The target is a DUF1320 domain-containing protein from Oscillospiraceae.

Target sequence: MSCWEVKDYLGELTDISAYKEEEILPLCRSCIKEIDSRLKPDADREDFRVIAAAAGLAYYKLALKKSSLESEPSITSFKAGDVSIEQDSKTVEDFLERAKDFYDKKSADIIPLCKDDSFAFNQIKVM

Starting nanobody, numbered sequentially along the chain: QVQLQESGGGLVQPGGSLRLSCAASGSTLIARIMGWYRQDPGKGRELVALILSTGKAYYAGSVKGRFTISRDNAKNTVYLEMSSLKPEDTAVYYCNALFRDSYQIPTDFWGQGTQVTVSS

Structure prediction before any mutation:
Amino acid sequence: MSCWEVKDYLGELTDISAYKEEEILPLCRSCIKEIDSRLKPDADREDFRVIAAAAGLAYYKLALKKSSLESEPSITSFKAGDVSIEQDSKTVEDFLERAKDFYDKKSADIIPLCKDDSFAFNQIKVM
Amino acid sequence: QVQLQESGGGLVQPGGSLRLSCAASGSTLIARIMGWYRQDPGKGRELVALILSTGKAYYAGSVKGRFTISRDNAKNTVYLEMSSLKPEDTAVYYCNALFRDSYQIPTDFWGQGTQVTVSS
Repeated sequence: MSCWEVKDYLGELTDISAYKEEEILPLCRSCIKEIDSRLKPDADREDFRVIAAAAGLAYYKLALKKSSLESEPSITSFKAGDVSIEQDSKTVEDFLERAKDFYDKKSADIIPLCKDDSFAFNQIKVM
Repeated sequence: QVQLQESGGGLVQPGGSLRLSCAASGSTLIARIMGWYRQDPGKGRELVALILSTGKAYYAGSVKGRFTISRDNAKNTVYLEMSSLKPEDTAVYYCNALFRDSYQIPTDFWGQGTQVTVSS
């Protein structure tokens, strides 16, 4: 599992062209390490579900960072390419909720590859 | 609003070939990630193949070398060319497409499925 594969997947989830590589690549590497720490020692790290989970985590962390910056009293547009709109608080809330939901689904897909006590959830299938 | 319609399933003998198609309608946006999953009765969905908007493709180990995924971005359509089919390929095949909507929020959509049966 390479950070370039995770970055490519992340770029399908959100427009990352506005971010500098020095921001994106460390994020992707951090997310890879976090996902890897939950995997069984003999899990196939080349399984595309693992790449998707790492990209989903990176996407969620980007959403959290943007939501934190955009929660100030003045409503501003998400110019970094994720949301290019006249902003309101419901749109920001929907973005964060969707990012978390996406990550939760991809995280569930790798449960069979994870250590038995990594999460409280059993075999949750993403629809 | 986005709707996915699979086609091309059917009954085929072992060693045979099929071509699945899935067209996305209800959006003017091009799908970001498109793919195929399959499901046996009583089991979870299994990833078969995914293709990125760039054309980069990924395959499950069980189908690598036998199946080819491709896409036509102008038609928002994904294809799965299946060859050297085996009885264990029997399943309902589901199309999946990820879109970023007009607010660039990623959303997955699923088709209703098409039956593939490999039987002598």

All structures and binding effects here are model predictions, not experimental measurements.

## Mutant 1: P106V

In the binder's CDR3, P106 rests against the target's helical residue Y59. P106V is evaluated for its predicted effect on binding, and the call is favorable. The valine keeps Y59 and also reaches the target's L13, so its branched side chain probably fills this hydrophobic site better. Elsewhere, binder L52 gains contact with target D8 and binder Y103 with target T91, while binder L98 leaves target F102. This mutant becomes the incumbent.

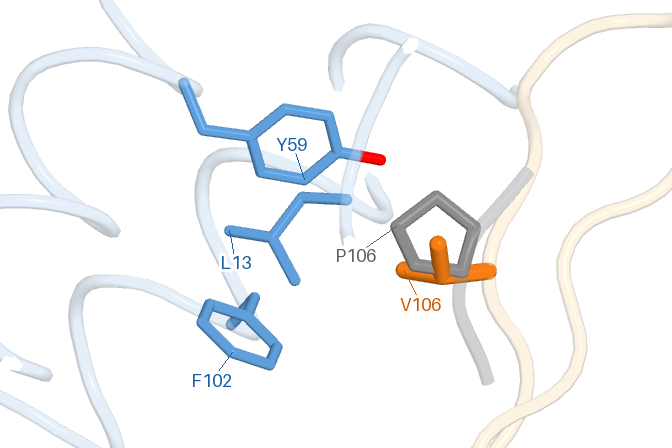
P106V with target residues L13, Y59 and F102, showing the old side chain in gray, the new one in orange and the target in blue. Dashes in these pictures mark polar contacts in a single prediction; the text counts only contacts that most of the models share.

## Mutant 2: Y103F

Y103, also in CDR3, lies against the target's T91. For the Y103F variant, predicted affinity relative to the incumbent stays about level. Phenylalanine makes the same contact, which suggests that the tyrosine hydroxyl contributes little. The change is not kept.

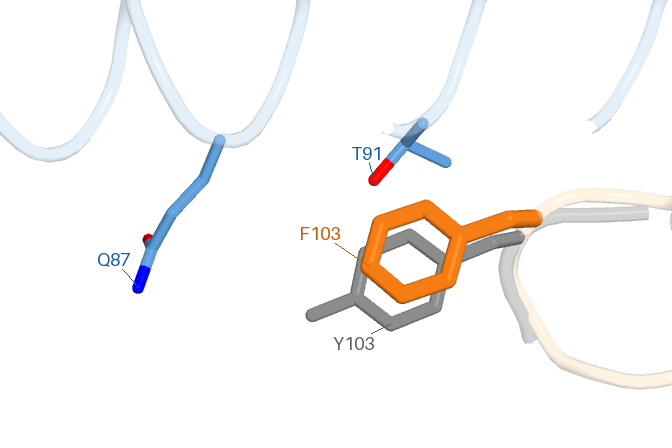
Y103F with target residues Q87 and T91.

## Mutant 3: I33V/R100N

I33 in CDR1 touches the target's Y9 and E12. R100 in CDR3 lies along the target's T14 and hydrogen-bonds to the backbone of G11, E12 and T14. I'd call I33V/R100N a predicted loser for binding.

V33 keeps both neighbors and adds a backbone hydrogen bond to E12, but N100 only grazes the target. Asparagine is probably too short to replace arginine's bonds to the backbone, although the paired changes prevent a firm assignment. Both are dropped.

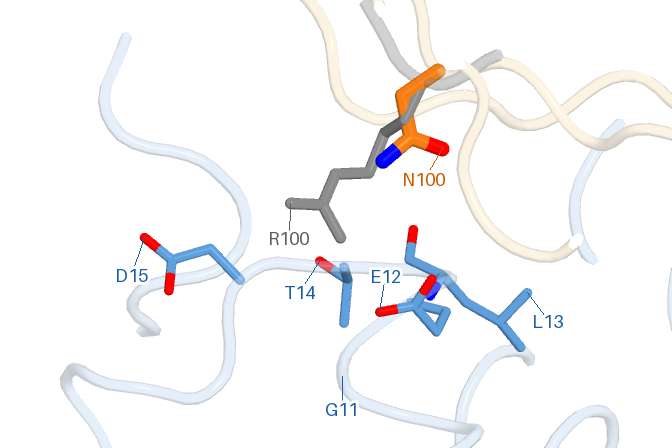
R100N with target residues G11, E12, L13, T14 and D15.

## Mutant 4: R32K/Y58L

R32 in CDR1 forms a salt bridge with the target's E12, and Y58 in CDR2 leans on the target's F48. The predicted effect of R32K/Y58L on binding is unfavorable.

K32 still touches E12 but loses the salt bridge, despite keeping the charge. L58 still meets F48, though without an aromatic face, and binder Q104 loses a hydrogen bond to target T14. Either change could be responsible, and the incumbent stands.

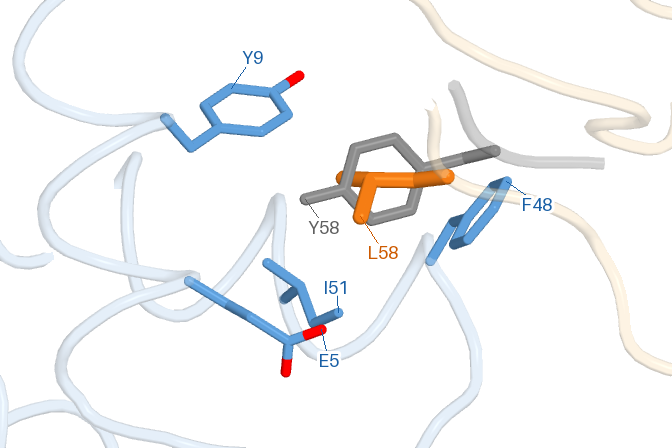
Y58L with target residues E5, Y9, F48 and I51.

## Mutant 5: L50Y/L52V/Y58K

These changes all fall in CDR2, where L50 and Y58 contact the target's F48, and L52 contacts its D8 and E12. For the L50Y/L52V/Y58K variant, predicted affinity falls sharply.

Y50 adds contact with the target's Y9, V52 loses D8, and K58 abandons F48 for salt bridges with the target's E5 and E46. One plausible reading is that exposed charge pairs, which compete with water, repay little of the lost aromatic contact. No change is isolated here, and none is kept.

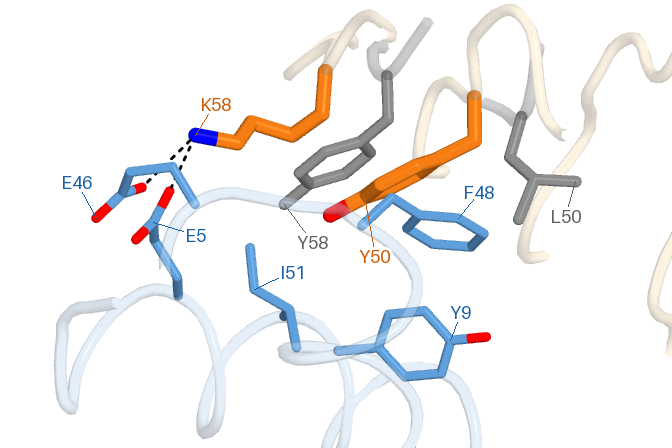
Y58K and L50Y with target residues E5, Y9, E46, F48 and I51.

## Mutant 6: Y103L

The incumbent's Y103 still has the target's T91 as its partner. I'd call Y103L neutral for predicted binding. Leucine touches T91 as tyrosine and phenylalanine do, so this site seems not to need a ring. The incumbent retains tyrosine.

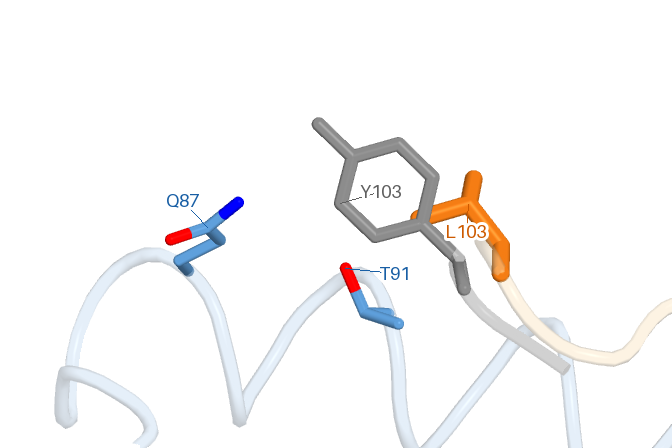
Y103L with target residues Q87 and T91.

## Mutant 7: L52P

L52 in CDR2 spans D8 and E12, on successive turns of a target helix. L52P is evaluated for its predicted effect on binding, and the call is strongly unfavorable.

Proline touches only E12, and binder K56 loses its salt bridge to D8. The lost contacts may be only part of the cost: proline lacks an amide hydrogen and restricts the backbone, so it may distort the start of CDR2. The change is discarded.

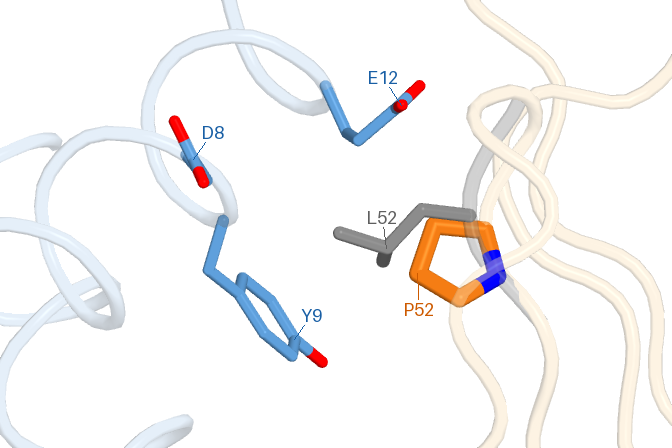
L52P with target residues D8, Y9 and E12.

## Mutant 8: L52P/K56F

In the incumbent's CDR2, L52 touches the target's D8 and E12, while K56 pairs with D8. For the L52P/K56F variant, predicted affinity falls steeply.

P52 again reaches only E12, and F56, which cannot form a salt bridge, finds no stable partner. Because L52P alone already causes a large predicted loss, this mutant shows only that phenylalanine fails to rescue it. Neither change is kept.

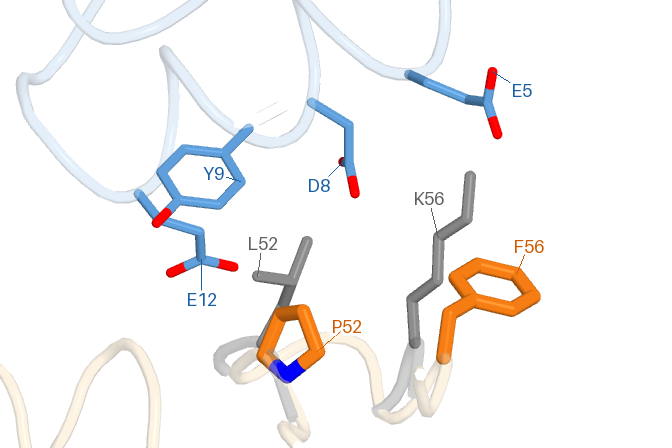
L52P and K56F with target residues E5, D8, Y9 and E12.

## Mutant 9: L50F

L50 in CDR2 sits against the target's F48. I'd call L50F a draw for predicted binding. The ring keeps F48 and extends to the target's Y9, and binder A60 also meets F48, yet these additions bring no clear benefit. The site apparently has room for a ring, which makes bulk at position 50 a less likely explanation for mutant 5. Leucine stays.

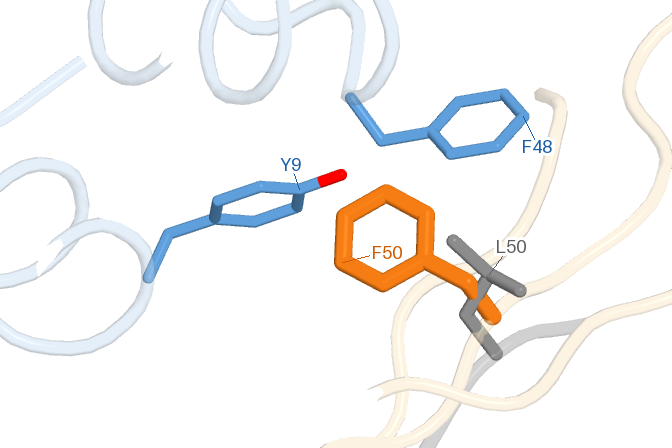
L50F with target residues Y9 and F48.

## Mutant 10: L52R/Y103R

L52 in CDR2 contacts the target's acidic D8 and E12, and Y103 in CDR3 contacts its T91. The predicted effect of L52R/Y103R on binding is unfavorable.

R52 forms salt bridges with both acids, but binder S53 loses its backbone hydrogen bond to E12, and R103 merely brushes the target's T91 and D94. The new charges may cost more to strip of water than they return, although the two changes cannot be separated. The incumbent is unchanged.

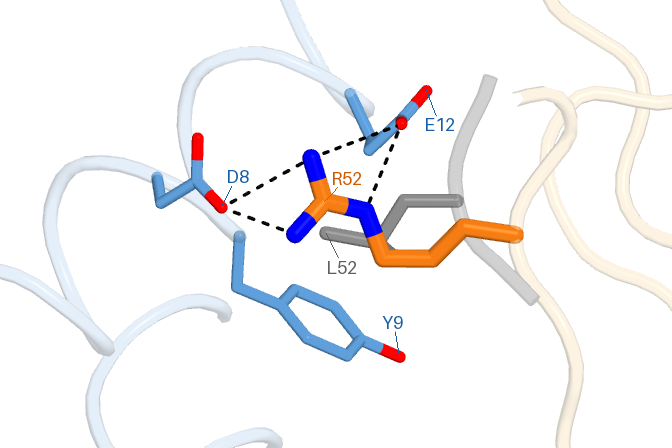
L52R with target residues D8, Y9 and E12.

## Mutant 11: L52Y/I105P/D108E

L52 in CDR2 touches the target's D8 and E12. In CDR3, I105 touches the target's D94 and F95, while D108 has no lasting contact. For the L52Y/I105P/D108E variant, predicted affinity rises.

Y52 keeps D8 and E12 and also reaches the target's aromatic Y9 and F48. P105 settles against the target's F95 and R98, and E108, one methylene longer than aspartate, forms a salt bridge with target K106. Binder V106 gains a backbone hydrogen bond to target Y59, while binder R100 and Q104 lose hydrogen bonds to target T14.

Broader aromatic contact, a stiffer CDR3 and the new charge pair could each contribute. All three changes pass into the new incumbent.

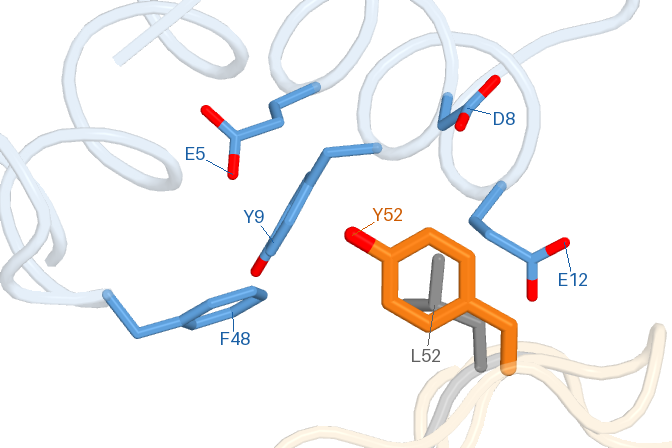
L52Y with target residues E5, D8, Y9, E12 and F48.

## Mutant 12: Q104G/P105Y

In CDR3, Q104 only skims the target's F95 and R98, while P105 rests against both. I'd call Q104G/P105Y neutral for predicted binding.

G104 makes little contact. Y105 keeps proline's partners, adds the target's D94 and hydrogen-bonds to the backbone of target T91. However, binder R100 trades its backbone bonds at target G11 and E12 for one at T14. The gains may be offset by this shift or by a more flexible loop. Neither change is adopted.

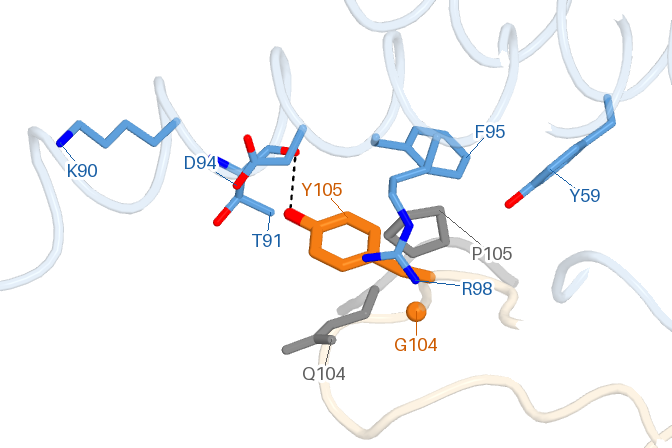
P105Y and Q104G with target residues Y59, K90, T91, D94, F95 and R98.

## Mutant 13: I33T/Y58W

I33 in CDR1 touches the target's Y9 and E12 and makes a backbone hydrogen bond to E12. Y58 in CDR2 lies against the target's F48. I33T/Y58W is evaluated for its predicted effect on binding, and the call is favorable.

Threonine keeps the Y9 contact and the backbone bond, and its hydroxyl adds a hydrogen bond to E12. Tryptophan offers F48 a broader ring, and binder L98 shifts from target F102 to Y9. Both changes plausibly suit their partners, so they share the credit and enter the incumbent together.

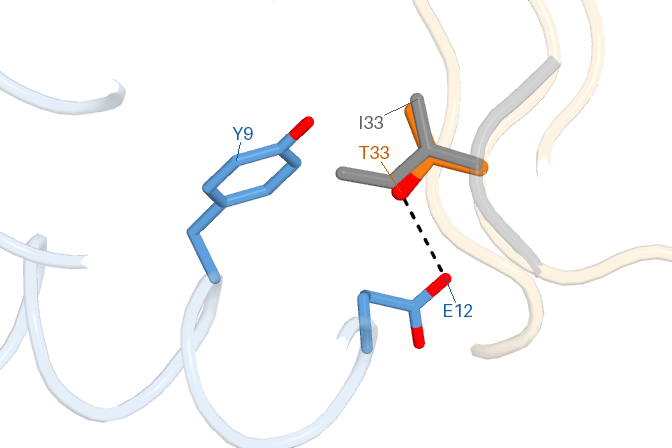
I33T with target residues Y9 and E12.

## Mutant 14: T107S

T107 in CDR3 hydrogen-bonds to the target's R98. For the T107S variant, predicted affinity stays about level. Serine preserves the bond, suggesting that threonine's methyl group is dispensable. The incumbent keeps threonine.

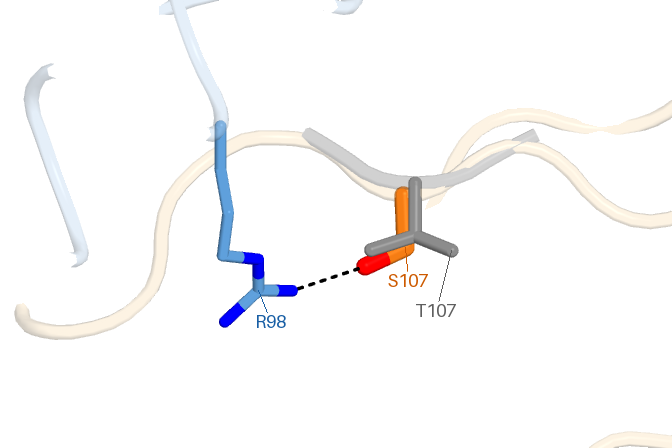
T107S with target residue R98.

## Mutant 15: L50P/Y52I

In CDR2, L50 touches the target's F48, and Y52 spans its D8, Y9, E12 and F48. I'd call L50P/Y52I neutral for predicted binding.

P50 holds F48, but I52 retains only E12. Binder K56 switches its salt bridge from target D8 to E5, binder W58 gains target I51, and binder L98 regains target F102. The contacts do not readily explain why losing the tyrosine's reach costs so little, and the result cautions against crediting Y52 alone for mutant 11. The incumbent stands.

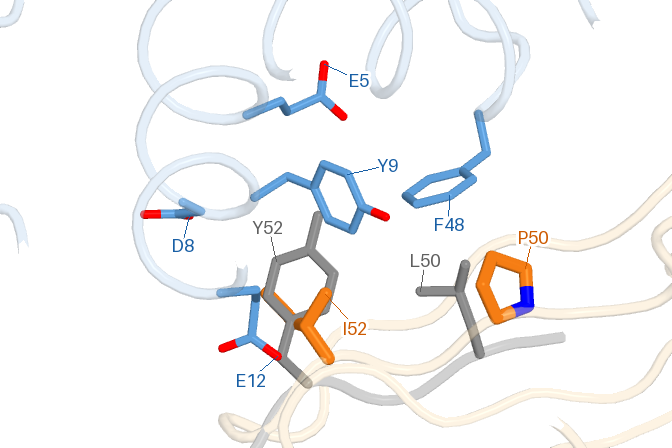
Y52I and L50P with target residues E5, D8, Y9, E12 and F48.

## What the predictions favor

The best design is mutant 13, which carries I33T/L52Y/Y58W/I105P/P106V/D108E. It is predicted to bind far better than the starting nanobody, with a confidently modelled interface.

Final sequence: QVQLQESGGGLVQPGGSLRLSCAASGSTLIARTMGWYRQDPGKGRELVALIYSTGKAWYAGSVKGRFTISRDNAKNTVYLEMSSLKPEDTAVYYCNALFRDSYQPVTEFWGQGTQVTVSS

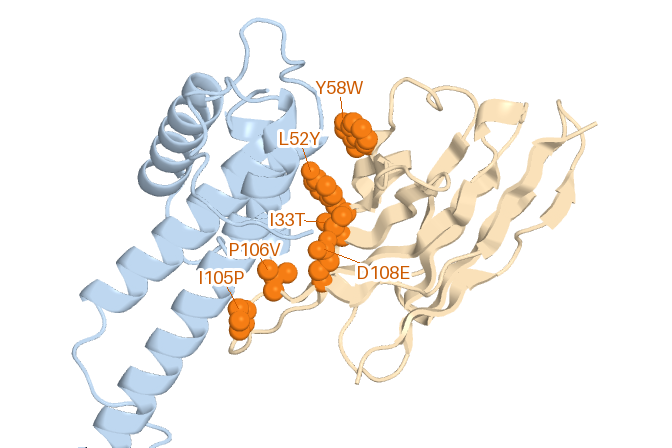
The final complex, with the target in pale blue, the binder in pale orange and side chains that differ from the start as orange spheres.

Around the target's E12, the predictions favor hydrogen-bonding partners: binder T33 and S53, with R32 alongside and the long R100 reaching the target backbone. The target's Y9 and F48 suit hydrophobic cover from binder L47, L50, L98 and a large aromatic at 58. Position 52 accommodates leucine, tyrosine or, alongside P50, isoleucine, while binder K56 pairs with a nearby target acid.

In CDR3, valine at 106 is the only change with an isolated predicted benefit, and it ends up among the target's L13, Y59 and F102. Binder P105 covers target F95 and R98, a hydroxyl at 107 bonds to R98, and E108 meets target K106. Positions 50, 103 and 107 tolerate conservative changes without predicted gain.

The clearest thing to avoid is proline at 52. On weaker evidence from combined changes, the predictions also disfavor shortening R100, replacing R32, removing the ring at 58, and exchanging hydrophobic contacts for salt bridges in CDR2.